Designing a nanobody against an Acetobacter ABM domain

The target was an ABM domain-containing protein from Acetobacter. The site lay where a helical stretch ran through a loop into a strand, presenting both hydrophobic side chains and backbone groups available for hydrogen bonding.

Target sequence: MSKIEVVAIVKVKPGKEAEAAAAMKACVEPSRAESTNHGYTPHRDLDNPDTLIFIERWDSREALQAHMETPHFRKMAAILEPLLAAPLSVHILQPL

The binder was a nanobody of 126 residues, starting from this sequence: QVQLQESGGGLVMTGGSLRLSCAVSGRTSDIYTFAWFRQAPGKEREFVSGMNVDSGRTYSADSVKDRFTISRDKTKNTVYLQMNSLKPEDTAVYYCAAWVVPISLIVIEDWLYKYWGQGTQVTVSS

Predicted structure:
């Protein structure tokens, strides 16, 4: 099965971007250590400071779902949840 | 396993109200998020409103914000969608869905939700 690329959009409440970014950065190394991961990098939207974005690469949808059950993801999610201004948006992508 | 059953759909005039119910049974302790989705004819299924079970925090899509409210009665194991100020564009089959991944986040993507009801039709007429 071909690998997938993922864009996860994290919109936070005004003034919460630094706290959210810290939680997202803490999740990077454990996520990259997962054998199914091939890229995992948080970004800031330069034009929208309250928008943070993960750009990720995984073996499959199943790998992404398993990632979301890991302790490091659950820790990040618990920190992020009260900081969010909107639900998460997760896009599963293939190169054209 | 979790079972979801929607009810309360029907025909209503523009400007009217409906309350949809989603009866939840089975292993409800596994559920972290409830959400309502809808699908109009010829369109993709879209997120309407969702609730985080632990925090009680809710989100609604911009198109229904201030008109639709998700709520839950834990004693009846029932999730509701109160729909006010209904418009013809709200005509759709409405689905109740549940996410069982052990995190407390609401997501708008339908493919992440494991359990689905069969849907209930809402028709808003002029």
């Amino acid at each position: 099965m071909s690998k997938i690329e993922v864009v996860a959009i994290v919109k936070v409440k005004p003034g919460k971007e630094a706290e959210a970014a810290a939680a997202m950065k803490a999740c990077v190394e454990p996520s990259r250590a997962e054998s199914t991961n091939h890229g995992y990098t948080p970004h800031r939207d330069l034009d929208n400071p309250d928008t943070l974005i993960f750009i990720e690469r995984w073996d499959s949808r199943e790998a992404l779902q398993a990632h979301m059950e890991t302790p490091h993801f659950r820790k990040m999610a618990a920190i992020l949840e009260p900081l969010l201004a909107a639900p998460l948006s997760v896009h599963i992508l293939q190169p054209l | 396993q979790v079972q979801l059953q929607e009810s309360g759909g029907g025909l209503v005039m523009t400007g009217g109200s409906l309350r949809l119910s989603c009866a939840v049974s089975g292993r409800t302790s596994d559920i972290y998020t409830f959400a309502w989705f809808r699908q109009a004819p010829g369109k993709e299924r879209e997120f309407v409103s969702g609730m985080n079970v632990d925090s009680g925090r809710t989100y609604s899509a911009d198109s229904v914000k201030d008109r639709f409210t998700i709520s839950r009665d834990k004693t009846k194991n029932t999730v509701y969608l109160q729909m006010n100020s209904l418009k013809p564009e709200d005509t759709a089959v409405y689905y109740c869905a549940a996410w069982v991944v052990p995190i407390s986040l609401i997501v708008i993507e339908d493919w992440l939700y494991k359990y689905w009801g069969q849907g209930t039709q809402v028709t808003v007429s002029s």

Residues are numbered sequentially along each chain, not by an antibody convention. At the start, the nanobody's CDR3 lay across the target's helical residues from R61 to E81 and alongside P87 to I92, while CDR2 reached E81 and the L84 to P87 loop. All structures and binding outcomes here were computed, and none was measured. Every substitution was in the nanobody, and each variant was compared with the working design, the best one up to that point.

1. The first variant was P102A, in CDR3, where the proline rested against the target's E69 and R74. Predicted binding held steady, and the proline stayed. Alanine kept R74 but lost E69, while the binder's W111 picked up the target's Q65. The proline ring seemed dispensable here.

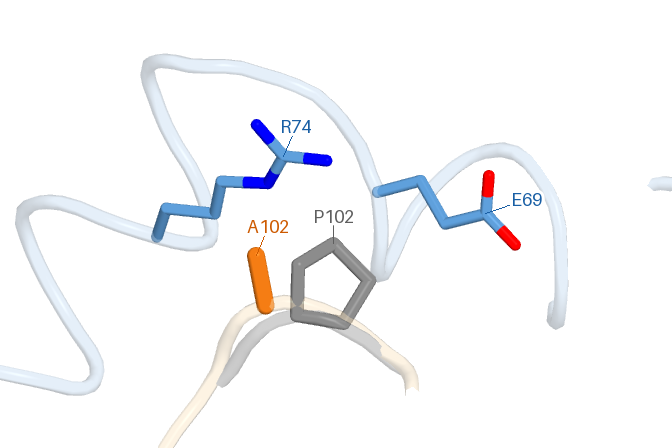
P102A near the target's E69 and R74, with the old side chain in gray, the new one in orange and target residues in blue. Each close-up shows one of several predicted models, with close polar atoms joined by dashes; some don't hold up in repeat predictions, and the text doesn't count them.

2. Next door, I103T replaced an isoleucine that lay against the target's F73, R74 and A77. This substitution was predicted to disfavor binding and was dropped. The complex could not be modelled with confidence, so there were no new contacts to read. A smaller, polar side chain was probably a poor match for the greasy patch around F73.

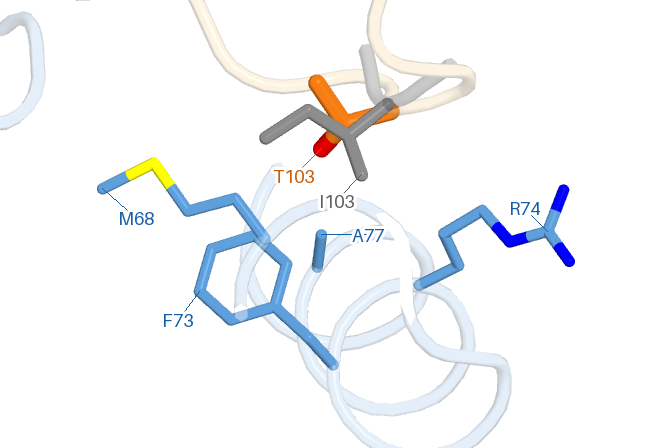
I103T with the target's M68, F73, R74 and A77.

3. E109N changed a CDR3 glutamate that lay along the target's S89 and V90, hydrogen bonding to the serine and to the valine's backbone. The thing to know about E109N was that it strengthened the modelled interaction, and it entered the working design. Asparagine kept the V90 bond but let go of S89, and the binder's R57 gained contact with P82. The contacts did not clearly explain the gain, though a neutral amide may be less costly to bury than a charge.

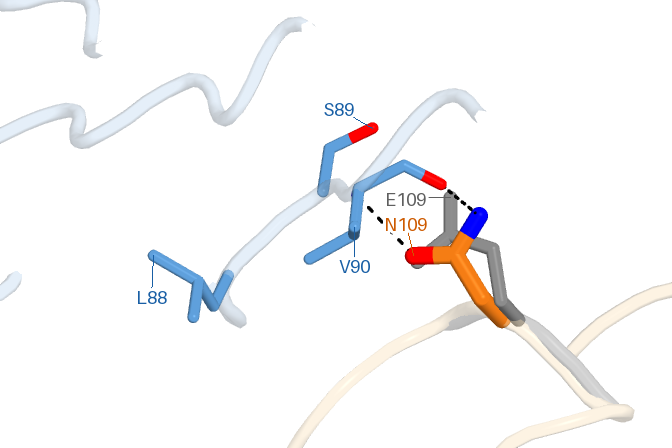
E109N beside the target's L88, S89 and V90.

4. I106V shortened a CDR3 isoleucine that sat on the target's P87 and shared a backbone hydrogen bond with L88. Binding was expected to stay level with the working design, which was left unchanged. Valine preserved both interactions, suggesting that the extra carbon of isoleucine contributed little.

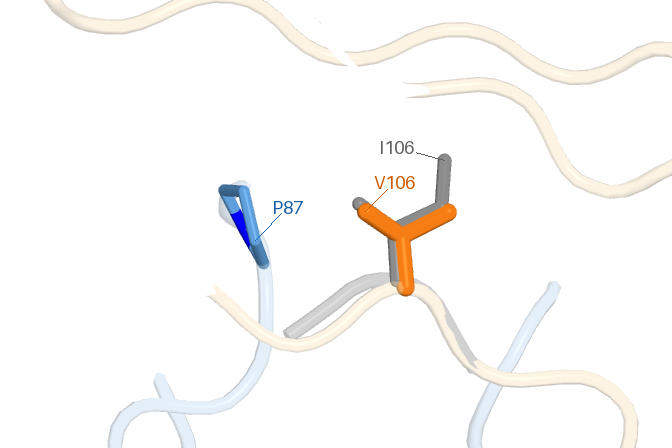
I106V next to the target's P87.

5. I108D put an acid in place of a CDR3 isoleucine that covered the target's P87 and S89 and also bonded to L88, backbone to backbone. This variant was predicted to bind more weakly, and it was set aside. Aspartate only grazed S89 and V90, the backbone bond disappeared, and the binder's I103 came away from F73. Losing the hydrophobic cover may have loosened the pairing of the two chains.

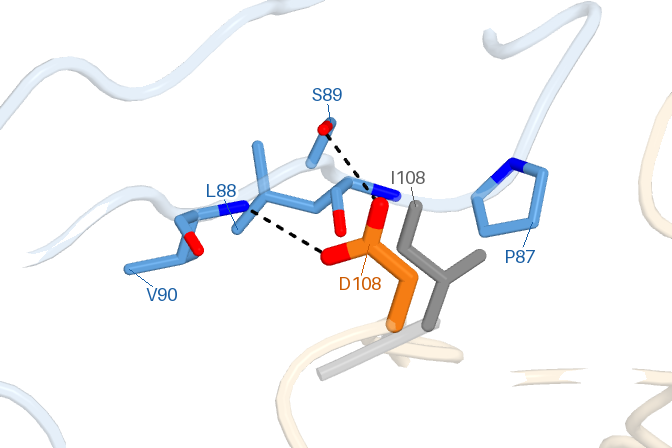
I108D with the target's P87, L88, S89 and V90.

6. I108Q tried an uncharged amide at the same position, over P87 and S89. Predicted binding was lower, so isoleucine remained. Glutamine merely brushed L88 and S89 and also lacked the backbone bond. The binder's L105 gained contact with L88, but R57 lost its packing against E81 and P82. Taken with aspartate, this suggested that the problem went beyond charge and that the position needed a nonpolar side chain.

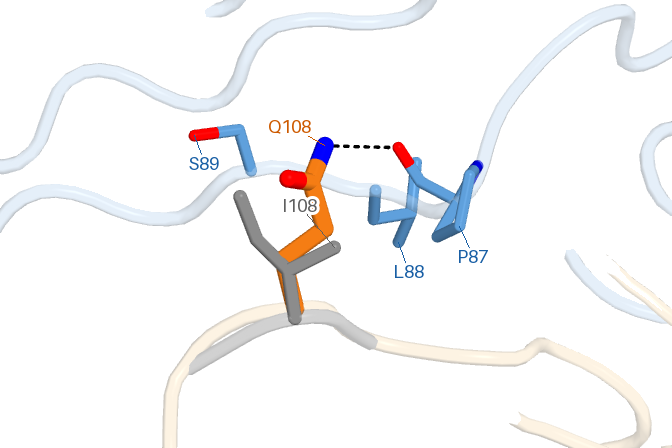
I108Q with the target's P87, L88 and S89.

7. P102W/N109Y placed aromatic rings where the proline touched the target's R74 and the asparagine bonded to the V90 backbone. Together they disfavored binding in the calculation, and neither was kept. Tyrosine spread along L88 to V90 and bonded to the backbone, but tryptophan found no lasting partner. The binder shifted, gaining some contacts while its framework F47 left P87 and its S55 lost a hydrogen bond to E81. The added bulk may have displaced it, though neither substitution could be blamed individually.

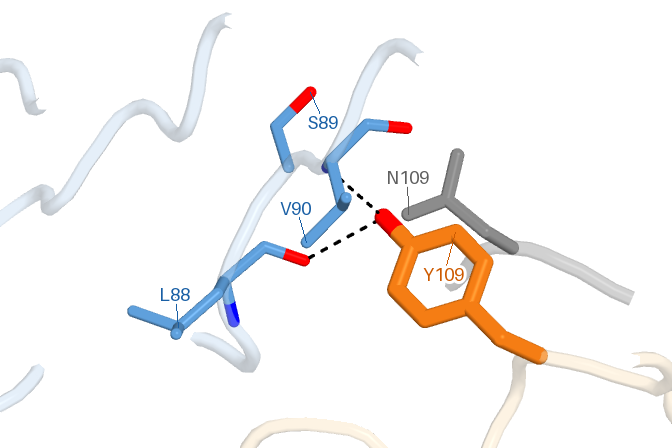
The N109Y substitution along the target's L88, S89 and V90.

8. L105W enlarged a CDR3 leucine that lay against the target's A77 and E81. The thing to know here was that the predicted interaction weakened, so leucine stayed. Tryptophan reached further, to F73, M76, L80 and L88, and bonded to the A77 backbone. However, the binder's S55 lost its bond to E81, and V101 left E69. Fitting the ring in probably came at the expense of the surrounding interface.

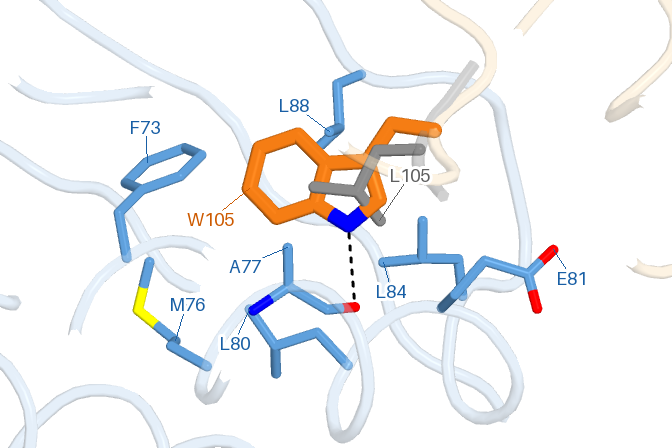
L105W among the target's F73, M76, A77, L80, E81, L84 and L88.

9. V107G removed a CDR3 side chain that leaned on the target's L88. Binding was expected to remain about the same, and valine was retained. Glycine hardly reached L88, and the binder settled into a different position. Its N52 bonded to E81 and its W99 met Q65 and E69, while F47, S55 and R57 gave up contacts. The rearrangement may have offset the missing side chain.

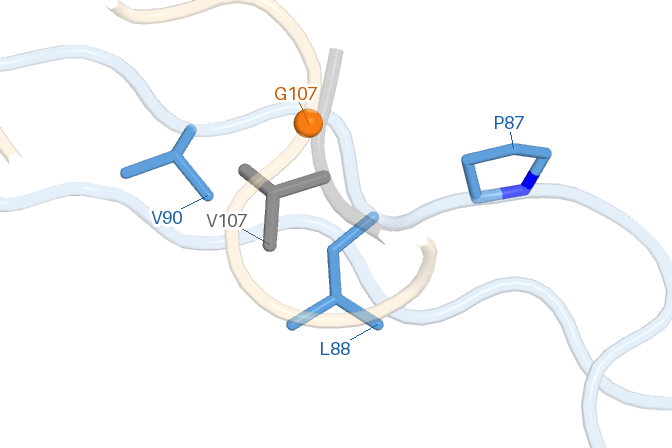
V107G with the target's P87, L88 and V90.

10. I106F brought a ring to the position that sat on P87 and paired with the L88 backbone. The model pointed to weaker binding than the working design, and the variant was discarded. Phenylalanine kept both local interactions, but the binder's F47 lost P87, S55 lost E81 and R57 lost P82. Since valine had been tolerated, the larger ring probably crowded its neighbors off the target.

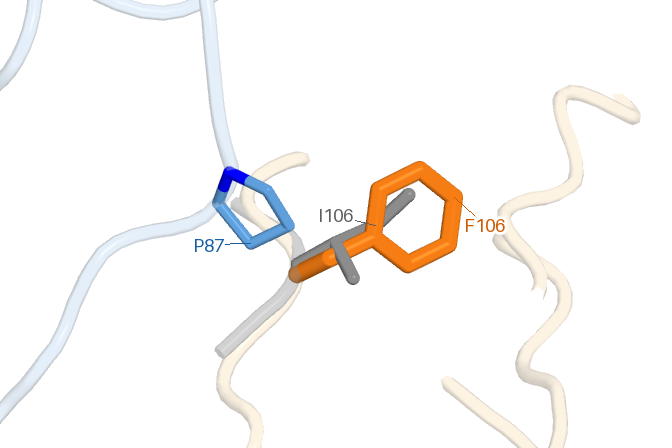
I106F next to the target's P87.

11. In CDR2, R57K exchanged an arginine that formed a salt bridge with the target's E81 and lay against E81 and P82. Computed binding was lower, and arginine stayed. Lysine kept the salt bridge but no longer reached P82. Positive charge alone was apparently not enough, and arginine's longer reach and broad, flat tip may have mattered.

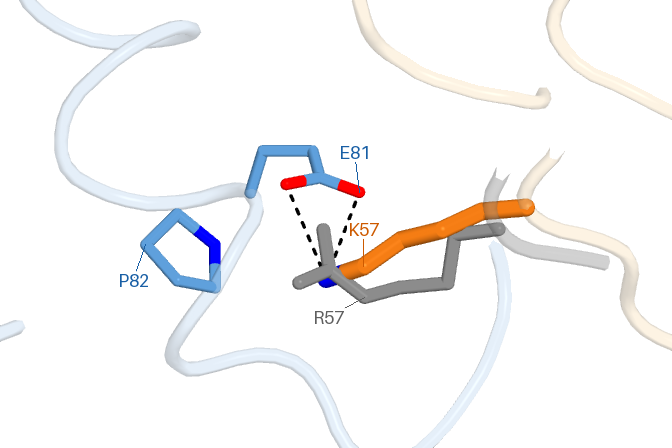
R57K with the target's E81 and P82.

12. L105I/W111S altered the leucine at the target's A77 and E81, along with a CDR3 tryptophan that lay across R61, L64 and I92. The pair was predicted to disfavor binding and was not carried forward. Isoleucine kept the leucine's partners and added L84 and L88, whereas serine scarcely met R61 and I92. Losing the tryptophan's broad surface was a plausible cause, but neither substitution was tested alone.

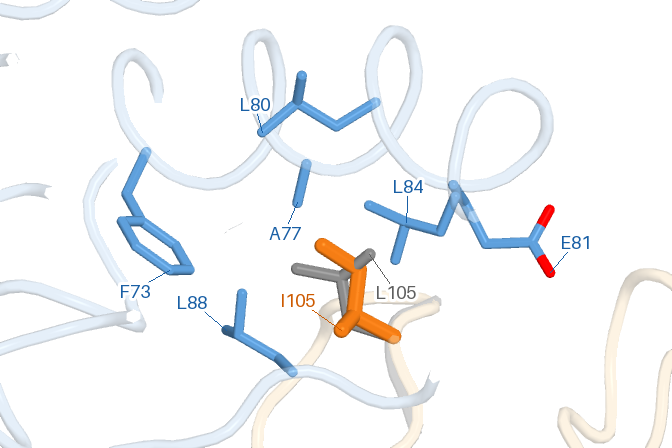
The L105I substitution among the target's F73, A77, L80, E81, L84 and L88.

13. S104H replaced a CDR3 serine that only skimmed the target's A77, A78 and E81. In the model it weakened the interaction, so serine remained. Histidine made just a glancing contact with E81, and the binder's N52 gained a hydrogen bond to that glutamate. These contacts did not account for the decline.

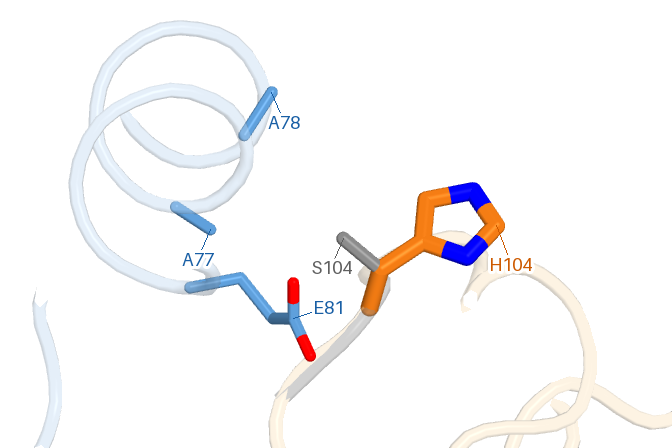
S104H near the target's A77, A78 and E81.

14. I106V/L112V shortened both the isoleucine on the target's P87 and a CDR3 leucine that touched M68. Binding was expected to increase, and both substitutions joined E109N in the working design. V106 kept its interactions, while V112 had no consistent contact with the target and V101 also left M68. Meanwhile, the binder's W111 gained a hydrogen bond to the V90 backbone, and N52 bonded to E81. Because I106V alone had been neutral, the benefit probably came from L112V or the combination, perhaps by letting the loop settle against the strand.

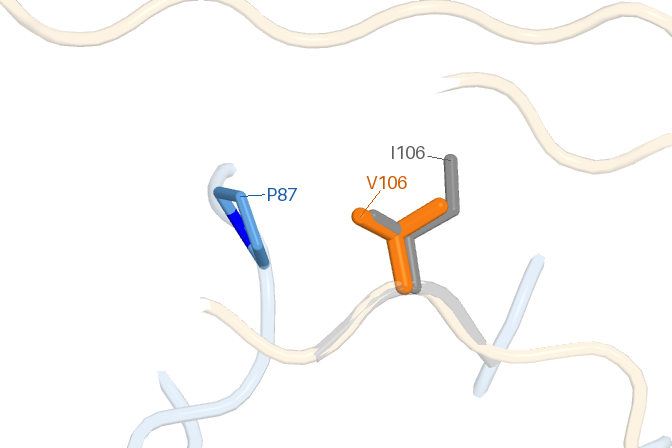
The I106V substitution beside the target's P87.

15. V101I/V107T changed the CDR3 valines that touched the target's E69 and L88, respectively. This variant was predicted to bind far more weakly and was rejected. I101 added M68, and T107 bonded to the L88 backbone. Yet the binder's I103 lost M68, V106 lost P87 and W111 lost its bond to V90. The loop's fit along the target seemed disturbed, though the cost could not be divided between the substitutions.

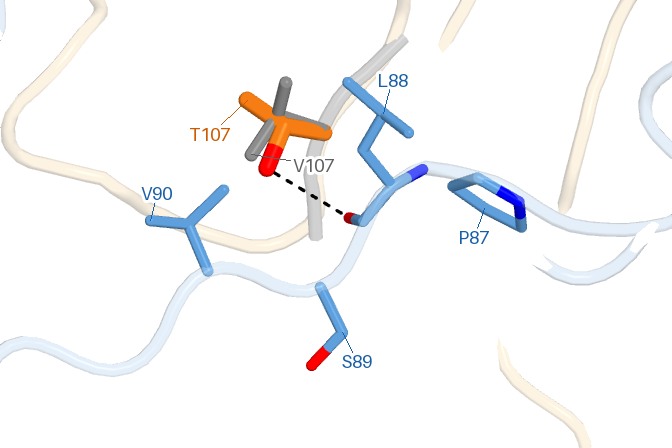
The V107T substitution with the target's P87, L88, S89 and V90.

16. P102R introduced a positive charge where the proline met the target's R74. Predicted binding was steady, and the working design kept its proline. The new arginine lay against R74 despite their like charges. As with alanine, the position appeared forgiving, perhaps because solvent could screen the repulsion.

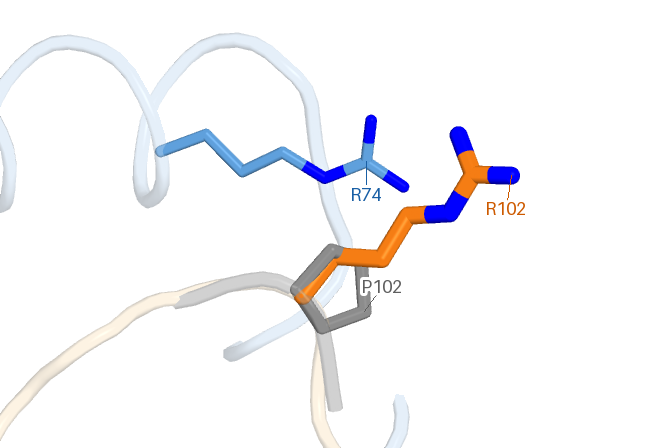
P102R beside the target's R74.

17. Y59F/L105N removed the hydroxyl from a CDR2 tyrosine resting on the target's A86 and P87, and put an amide in place of the leucine that met F73, A77, E81 and L88. The pair strongly disfavored binding in the prediction and was dropped. No reliable arrangement of the complex emerged. A polar group in the leucine's largely hydrophobic seat was a reasonable suspect, but the effects were not separated.

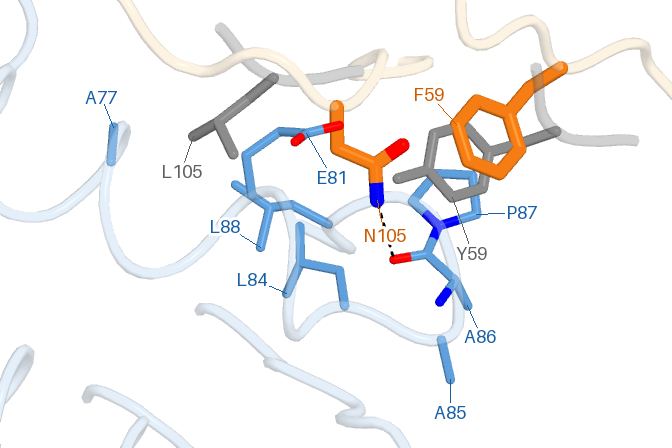
Y59F/L105N with the target's A77, E81 and L84 through L88.

18. Y59W gave that same tyrosine position, over A86 and P87, a larger ring system. It strengthened the computed interaction and was carried into the working design. Tryptophan covered the target's loop from L84 through P87. The binder's V101, S104 and V107 gained contacts with M68, E81 and V90, respectively, although F47, N52 and I103 lost some. Broader coverage of the loop likely helped, and the tyrosine hydroxyl appeared not to be essential.

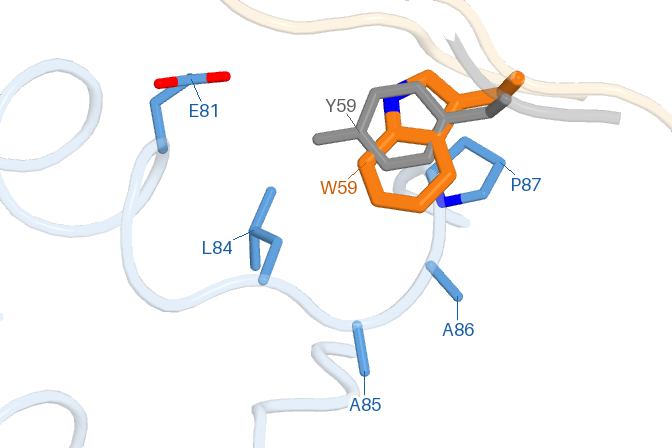
Y59W with the target's E81 and L84 through P87.

19. V107A trimmed the valine, which by then rested on the target's V90. Binding was expected to decrease, so valine stayed. Alanine lost V90 and only brushed P87 and L88. That lost packing may explain the result. Glycine had been tolerated earlier, but in a different working design and with a shift of the whole binder that might have compensated.

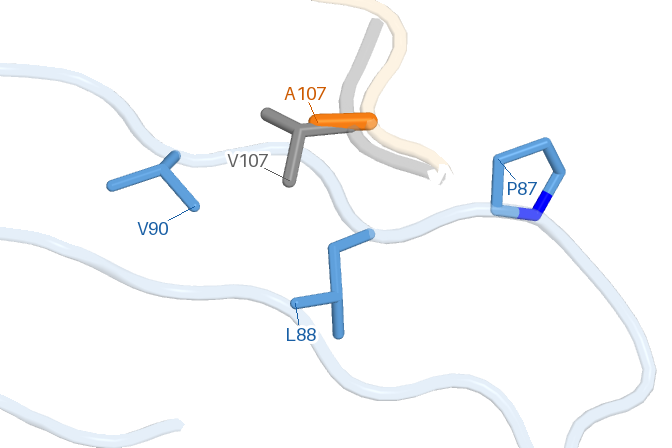
V107A with the target's P87, L88 and V90.

The best design overall came from variant 18 and carried Y59W/I106V/E109N/L112V. It was predicted to bind far better than the starting nanobody, and its interface was modelled with confidence.

Final sequence: QVQLQESGGGLVMTGGSLRLSCAVSGRTSDIYTFAWFRQAPGKEREFVSGMNVDSGRTWSADSVKDRFTISRDKTKNTVYLQMNSLKPEDTAVYYCAAWVVPISLVVINDWVYKYWGQGTQVTVSS

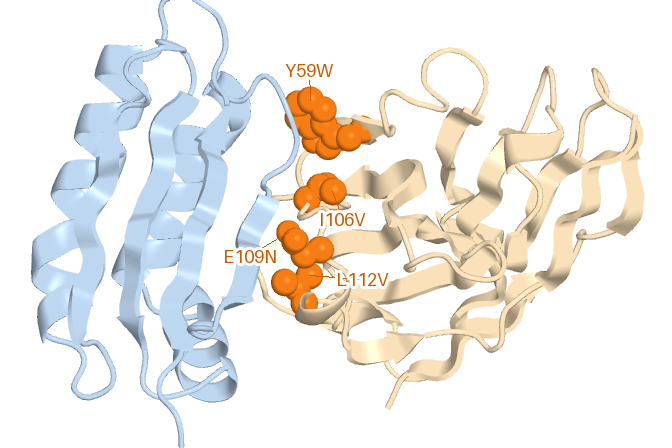
The final complex, with the target in pale blue, the binder in pale orange and the side chains that differ from the start as orange spheres.

So what did this target want from a binder? The predictions favored a CDR3 that paired with the backbone of the target's L88 and V90. That stretch did best with a compact hydrophobic residue at binder position 106, valine at 107, isoleucine at 108 and asparagine at 109. Against the helices, they favored I103 and L105 around the target's F73 and A77, with a small serine between them. W111 spanned the target's R61, L64, V90 and I92, though its contribution was never isolated, and valine at 112 was favored in combination with V106. In CDR2, the preferred residues were arginine at 57, bridging to the target's E81, and tryptophan at 59, covering L84 to P87.

The predictions argued against polar side chains at binder positions 103 and 108, lysine at 57, and large rings at 104, 105 and 106, while position 102 tolerated both alanine and arginine. Extra contacts at one residue were favored only when the rest of the interface could accommodate them.